Reading the interface of a minibinder for a metal-sensing repressor

The surface this binder covers is largely helical, with exposed hydrophobic side chains bordered by charged ones, many of them arginines. It belongs to a metal-sensing transcriptional repressor from Actinomycetota. The binder, 80 residues long, meets it with its first and third helices.

Target sequence: MVTAPPPPRSRSPVKFPDDVSDDVRLRLRRLEGQIRGLQRMLDEGQDCESIVTQLAAAKAALDRVGYRLVAAGMRHCARLEPDAPADDETGLDVEDLEKLFLKLS

Starting binder: GPSPREELLALARRLLRLVFPPDATDEEVDRVLKHIVRVAEKAAEAAKKVKPPPGEEEDDEIFFIALLRAARRIRRRRAA

This is the structural model for those sequences.
Amino acid sequence: MVTAPPPPRSRSPVKFPDDVSDDVRLRLRRLEGQIRGLQRMLDEGQDCESIVTQLAAAKAALDRVGYRLVAAGMRHCARLEPDAPADDETGLDVEDLEKLFLKLS
Amino acid sequence: GPSPREELLALARRLLRLVFPPDATDEEVDRVLKHIVRVAEKAAEAAKKVKPPPGEEEDDEIFFIALLRAARRIRRRRAA
Repeated sequence: MVTAPPPPRSRSPVKFPDDVSDDVRLRLRRLEGQIRGLQRMLDEGQDCESIVTQLAAAKAALDRVGYRLVAAGMRHCARLEPDAPADDETGLDVEDLEKLFLKLS
Repeated sequence: GPSPREELLALARRLLRLVFPPDATDEEVDRVLKHIVRVAEKAAEAAKKVKPPPGEEEDDEIFFIALLRAARRIRRRRAA
């Protein structure tokens, strides 16, 4: 049996700026309420169209969180010079951004 | 050096190319990118009519939504 590939190299933690993180936390708190609302609609026996409509809204809200995160990463990386080291505040580089983009695409 | 807008577009092109076939030409990728820019500009203009002028943060979000939607369409077509 061929040996397993080596584990990926450890990297410094990647962080988003505080204002981005705060906005995302607020959006996620609102999404949490939307999910609880969905649970109540199921418990109340609301019709399928109403439930699927609210599910679609919750899905769209979560998608927008992802958009906010990667858009912030794109703006950040647009200020970096080619081959420059990751910014000290965030630790984010272009390769990190590429991985995030592929996860959302 | 390049302007912040030029740097953003270069990153967008780099990201967009990740979902194209490896042999796609620069012209094919640039054509899609130009379309994405036009879509995002129209959406940003429409957003101004609904609320106070959007800031740079909202314009970035609008642009990324257009970029991601185009990337998803390309991936779906390649999977078909």

All structures and binding changes described here come from a computer model evaluating predicted interfaces, and none has been measured. Each variant is built on, and compared with, the best design so far, called the template.

Q: What does Val19Phe, in the binder's first helix, do to binding?

A: The variant is predicted to bind more weakly. Val19 only grazes the target's Phe101, Leu102 and Ser105, and with phenylalanine the model finds no reliable placement for the binder. A light contact does not guarantee spare room, and the aromatic ring may be too large for this edge.

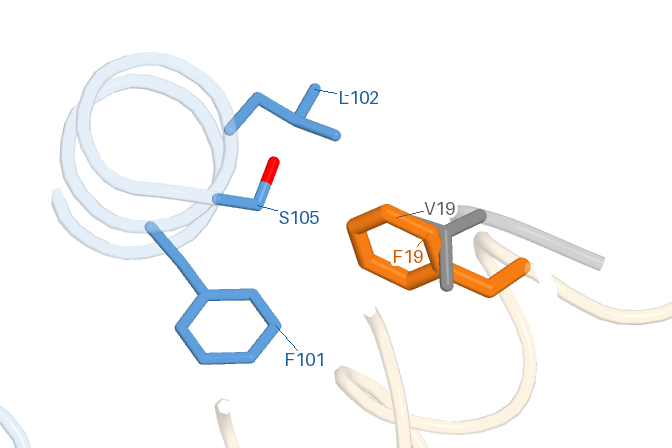
Val19Phe beside target Phe101, Leu102 and Ser105, with the old side chain gray, the new one orange and target residues blue. The close-ups each come from a single predicted structure, whose polar contacts are dashed; the text follows the consensus of the predictions, so the two can differ.

Q: How does Glu7Gln, earlier in the same helix, compare?

A: Predicted affinity is essentially unchanged, so the template stays. Both side chains rest against the target's Ala78. Glutamine has nearly the shape of glutamate without its charge, which suggests that the charge contributes little here.

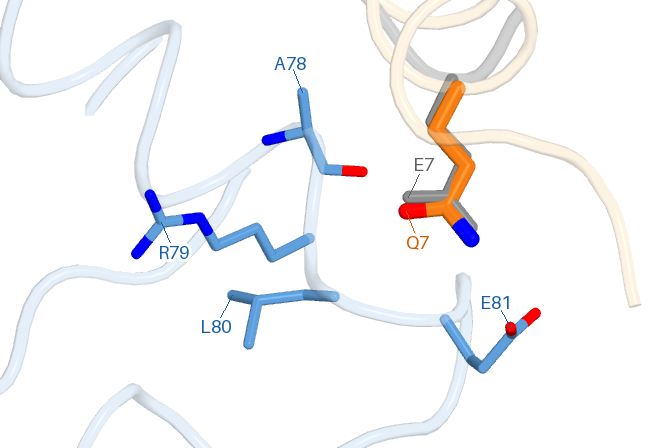
Glu7Gln with target Ala78, Arg79, Leu80 and Glu81.

Q: What happens with Leu11Trp, a turn further along?

A: This substitution is predicted to impair binding. Leu11 nestles among the target's Met74, Cys77, Ala78, Val94 and Leu97, while the tryptophan variant has no dependable modelled pose. Both residues are hydrophobic, so the likely problem is fitting a rigid double ring into a space that suits leucine.

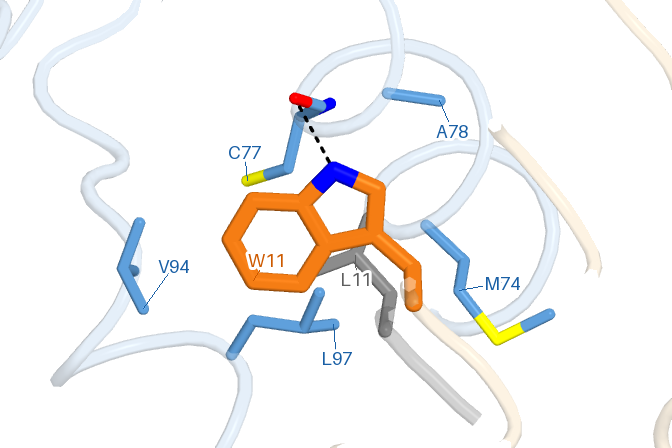
Leu11Trp with target Met74, Cys77, Ala78, Val94 and Leu97.

Q: How does Leu68Arg fare in the binder's third helix?

A: It is predicted to destabilize the complex. Leu68 lies against the target's Tyr67, Leu104 and Ser105, and with arginine the binder's position becomes uncertain. A charged group is costly to shield from water, and these neighbours offer no acidic side chain to compensate.

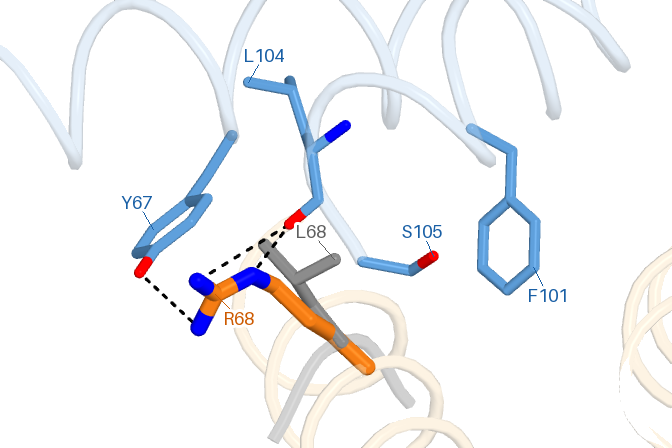
Leu68Arg with target Tyr67, Phe101, Leu104 and Ser105.

Q: What follows when Glu57Arg and Arg75Phe are made together in the third helix?

A: Predicted affinity is much lower. In the template, Glu57 touches the target's Arg68, and the binder's Arg75 hydrogen-bonds to the backbone of target Leu102 and to Ser105. The variant yields no trustworthy pose. Arginine at 57 could repel Arg68, and a phenylalanine side chain cannot supply those hydrogen bonds, but the pair does not reveal which matters more.

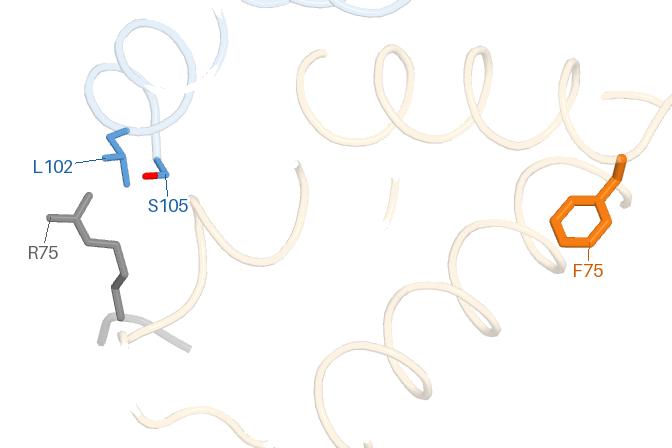
Binder Arg75Phe, overlaid on the template's pose, with target Leu102 and Ser105.

Q: And Leu15Lys in the first helix, combined with Glu56Asp in the third?

A: This variant is predicted to bind far more weakly. Leu15 sits among the target's Met74, Leu97, Glu98 and Phe101, and Glu56 forms a salt bridge with target Arg75. The model cannot place the altered binder with confidence. Lysine brings charge into mostly oily surroundings, while aspartate shortens the reach of the acid, and either could contribute.

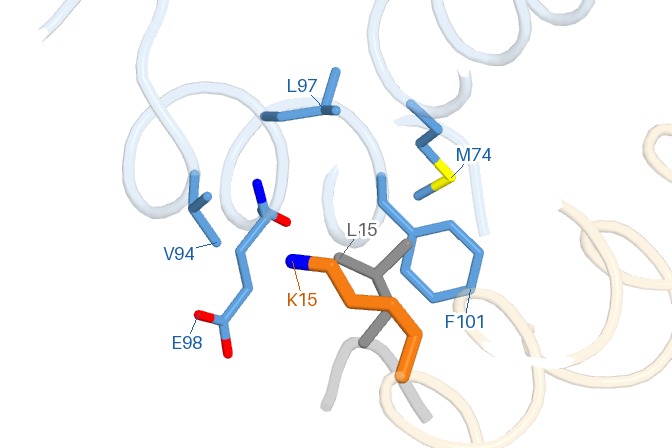
Leu15Lys with target Met74, Val94, Leu97, Glu98 and Phe101.

Q: What is the effect of Ala71Pro in the binder's third helix?

A: It is predicted to destabilize the complex severely. The binder's Ala71 touches target Phe101, and no clear pose emerges with proline. Proline lacks the backbone NH that a helix needs for hydrogen bonding, so it probably distorts a stretch that presents several interface residues.

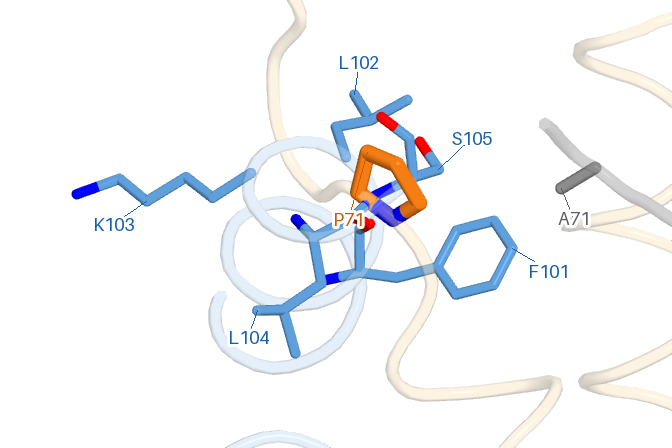
Binder Ala71Pro, overlaid on the template's pose, with target residues Phe101 through Ser105.

Q: What do Glu56Gly and Arg75Val do as a pair?

A: Together they are predicted to impair binding greatly, and the binder's placement is left unresolved. Glycine cannot keep Glu56's salt bridge to the target's Arg75. Valine cannot reproduce the hydrogen bonds from the binder's own Arg75 to target Leu102 and Ser105. Both also favor helices less than the residues they replace, and their separate effects are unknown.

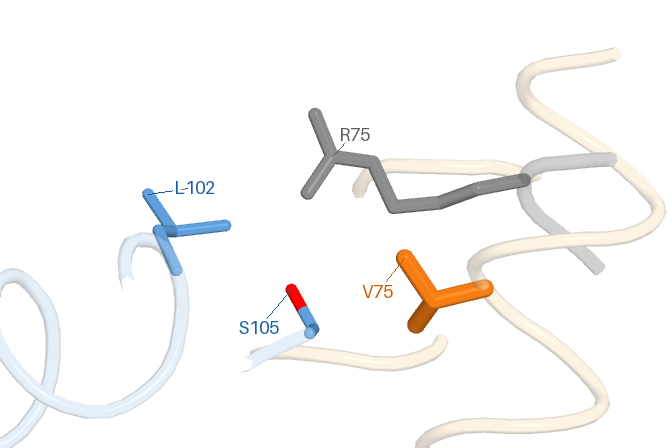
Binder Arg75Val, overlaid on the template's pose, with target Leu102 and Ser105.

Q: How does the third helix respond to Phe63Ile?

A: Predicted affinity is lower. Phe63 leans on the target's Met74, whereas the isoleucine variant gives no convincing pose. Aromatic rings pair well with methionine, and the smaller, branched side chain may fail to reach it or may support the binder's own fold less well.

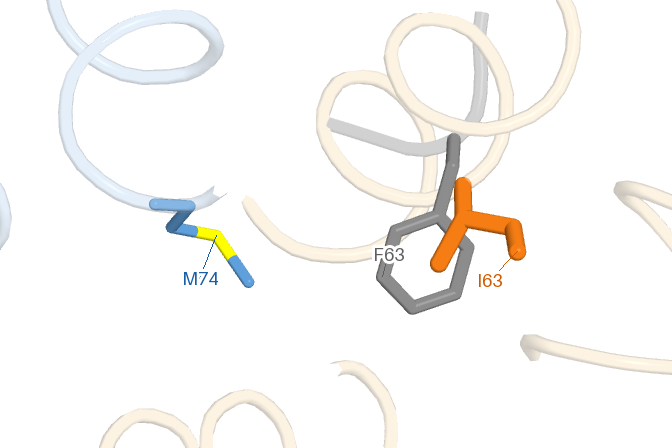
Phe63Ile with target Met74.

Q: What about Pro4Glu, at the start of the first helix?

A: The variant is predicted to bind more tightly and becomes the template. Pro4 only brushes the target's Arg75 and Ala78. Glu4 forms salt bridges with target Arg75 and Arg79 and also lies along Arg79. Elsewhere, binder Glu61 loses its salt bridge to target Arg64, and binder Arg75 its hydrogen bond to the Leu102 backbone. The new charge pairing seems to outweigh those losses.

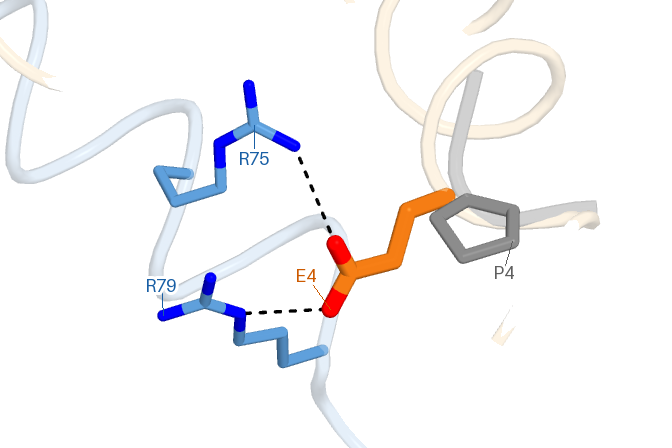
Pro4Glu with target Arg75 and Arg79.

Q: What does Glu4Arg do at that same position?

A: It is predicted to bind much more weakly. The salt bridges to the target's Arg75 and Arg79 vanish, and Arg4 makes only faint contact with Arg75. Binder Leu8 slips away from target Met74 and Arg75, and Glu56 no longer rests on that arginine. Binder Glu57 now does, and binder Arg75 regains its bond to the Leu102 backbone, evidently without making up the difference. Proline, glutamate and arginine together suggest that this spot rewards negative charge and repels positive charge.

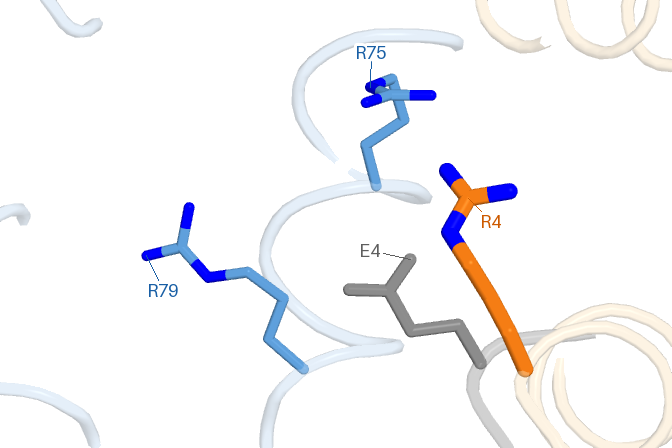
Glu4Arg with target Arg75 and Arg79.

Q: With Glu4 retained, how does Leu15Tyr fare?

A: A large drop in affinity is predicted. Leu15 contacts the target's Met74, Leu97, Glu98 and Phe101, and with tyrosine the model settles on no reliable arrangement. This single substitution shows that position 15 is sensitive in its own right. The site probably prefers a nonpolar side chain of leucine's shape, a reading that also fits the earlier lysine variant.

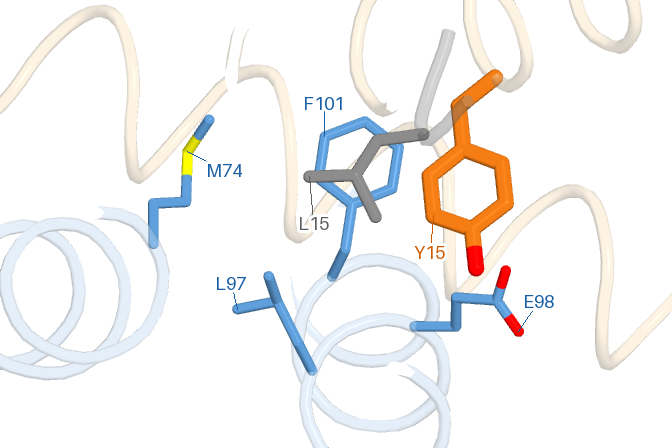
Leu15Tyr, overlaid on the template's pose, with target Met74, Leu97, Glu98 and Phe101.

Q: What comes of Asp60Lys in the third helix?

A: The substitution is predicted to destabilize the complex strongly. Asp60 makes a salt bridge with the target's Arg75, and the lysine variant cannot be positioned with any certainty. As at position 4, an attraction to this arginine is probably turned into a repulsion.

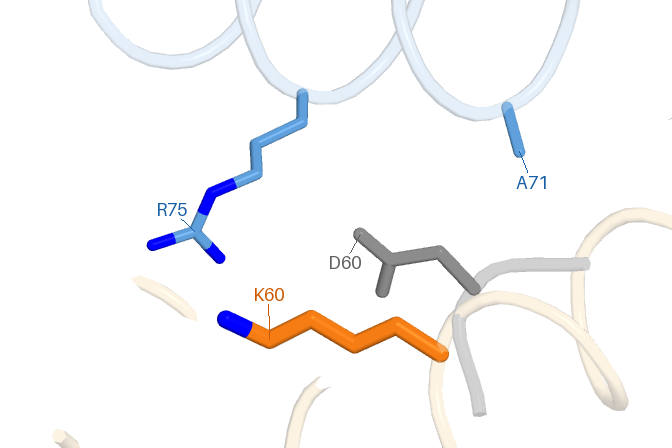
Asp60Lys with target Ala71 and Arg75.

Q: How does Ile65Val, in the same helix, compare with the template?

A: The two are predicted to bind about equally well, and Ile65 is kept. Valine touches the target's Tyr67 just as isoleucine does. Both are branched and hydrophobic, and the extra carbon of isoleucine appears to add little.

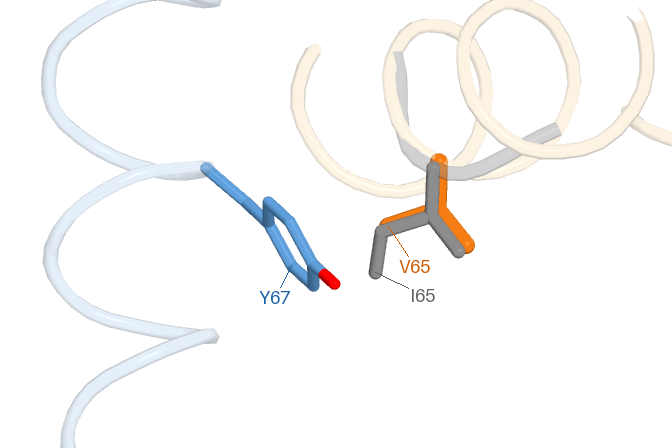
Ile65Val with target Tyr67.

Q: What is the result of Leu8Met in the first helix?

A: It is predicted to improve binding, and Met8 joins Glu4 in the template. Leucine and methionine touch the same target residues, Met74, Arg75 and Ala78, so the contacts alone do not explain the gain. The flexible, unbranched methionine may simply follow that surface more closely.

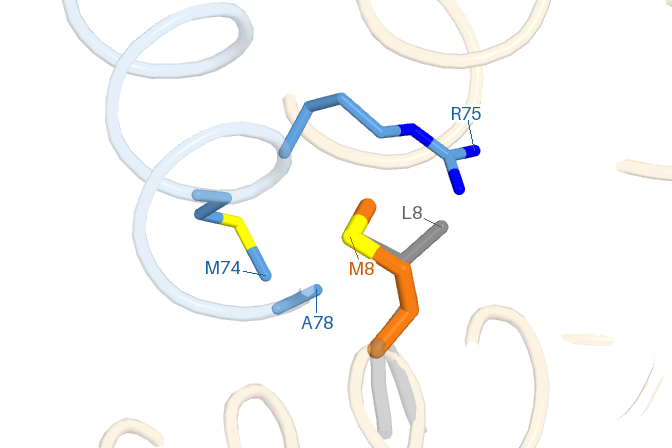
Leu8Met with target Met74, Arg75 and Ala78.

Q: What happens when Leu15Ala is paired with Glu61Asp?

A: Predicted affinity falls sharply, and no credible pose is found. Alanine would leave much of the space beside the target's Met74, Leu97 and Phe101 empty. In this template Glu61, in the third helix, bridges to target Arg27 and once more to Arg64, and the shorter aspartate may not reach them. The outcome fits a need for leucine's shape at 15, though it cannot be assigned to either substitution alone.

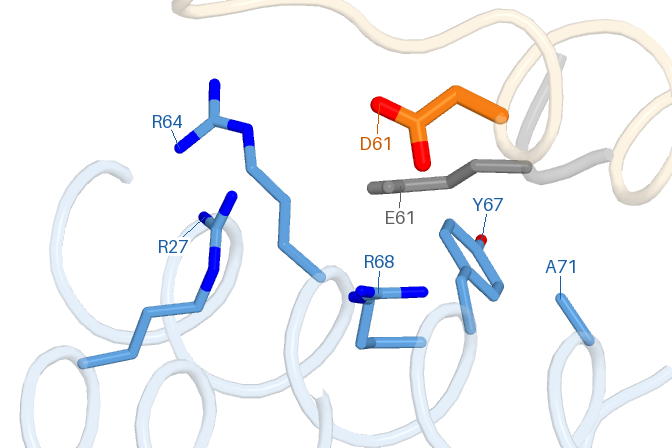
Glu61Asp with target Arg27, Arg64, Tyr67, Arg68 and Ala71.

Q: What does Arg75Lys, near the end of the binder, do?

A: Predicted binding hardly moves, and the template keeps its arginine. Lysine likewise lies against the target's Ser105 and hydrogen-bonds to its backbone. A long, positively charged hydrogen-bond donor seems sufficient. That agrees with the weaker predictions for the phenylalanine and valine variants, although each carried a second substitution.

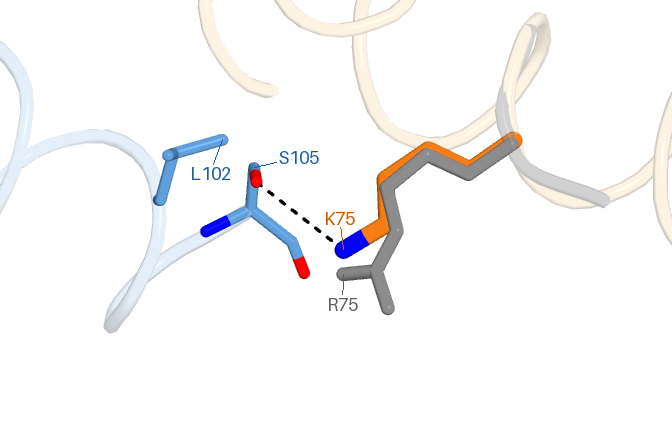
Binder Arg75Lys with target Leu102 and Ser105.

Q: How do Arg5Glu in the first helix and Glu57Gly in the third fare together?

A: The pair is predicted to stabilize the complex, and both are carried forward. Arg5 has no consistent target contact, whereas Glu5 makes a salt bridge with the target's Arg75. In the template, Glu57 pairs with target Arg68 but also lies near the like-charged Asp23. Glycine gives up the salt bridge, only skimming Arg68, and removes that possible repulsion.

Elsewhere, binder Leu68 gains contact with target Phe101 and binder Arg72 a hydrogen bond to Tyr67, while Glu56 stops resting on target Arg75. Either substitution, or both, could account for the predicted gain.

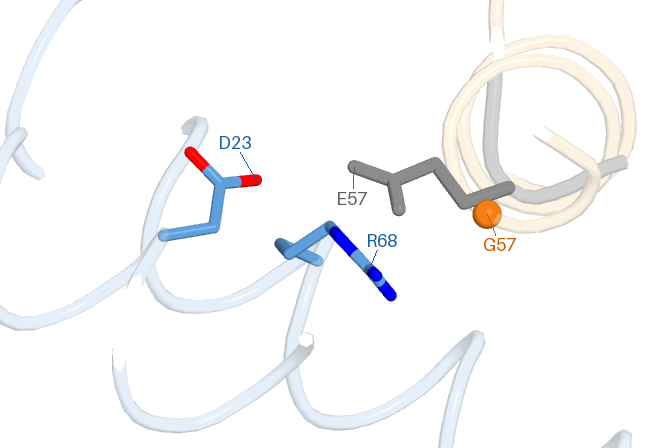
Glu57Gly with target Asp23 and Arg68.

This variant is the best design overall, carrying Pro4Glu, Arg5Glu, Leu8Met and Glu57Gly. It is predicted to bind far more tightly than the starting binder, and its interface is modelled with confidence.

Final binder: GPSEEEEMLALARRLLRLVFPPDATDEEVDRVLKHIVRVAEKAAEAAKKVKPPPGEGEDDEIFFIALLRAARRIRRRRAA

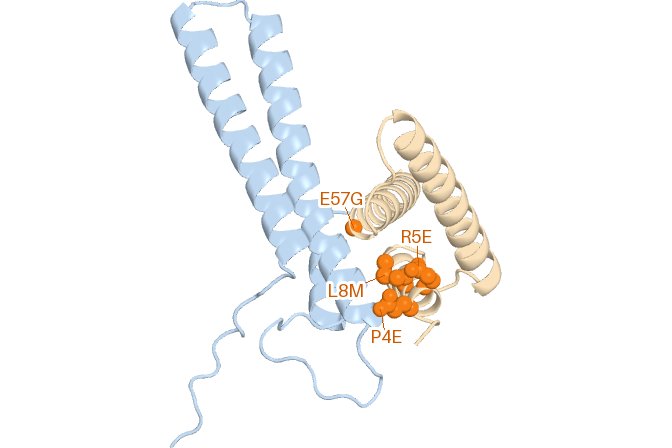
The whole final complex, with the target pale blue, the binder pale orange and side chains that differ from the start as orange spheres.

The predictions favor a closely fitted hydrophobic centre over the target's Met74, Phe101 and their neighbours. On the binder, that means leucine at 11, 15 and 68, methionine at 8, phenylalanine at 63 and small residues at 19 and 71. Leu18, Phe64 and Leu67 also pack against the target, though they are never varied. Position 65 accepts isoleucine or valine, and position 7 glutamate or glutamine.

Around that centre, the predictions favor acids facing the target's Arg75 and Arg79. The evidence is clearest at binder positions 4 and 60, while Glu5 is supported only alongside Gly57. At the other end, arginine or lysine at binder position 75 can hydrogen-bond to the backbone of target Ser105. The features to avoid are positive charge at 4, 60 or 68, bulky rings at 11, 15 or 19, and proline within the third helix.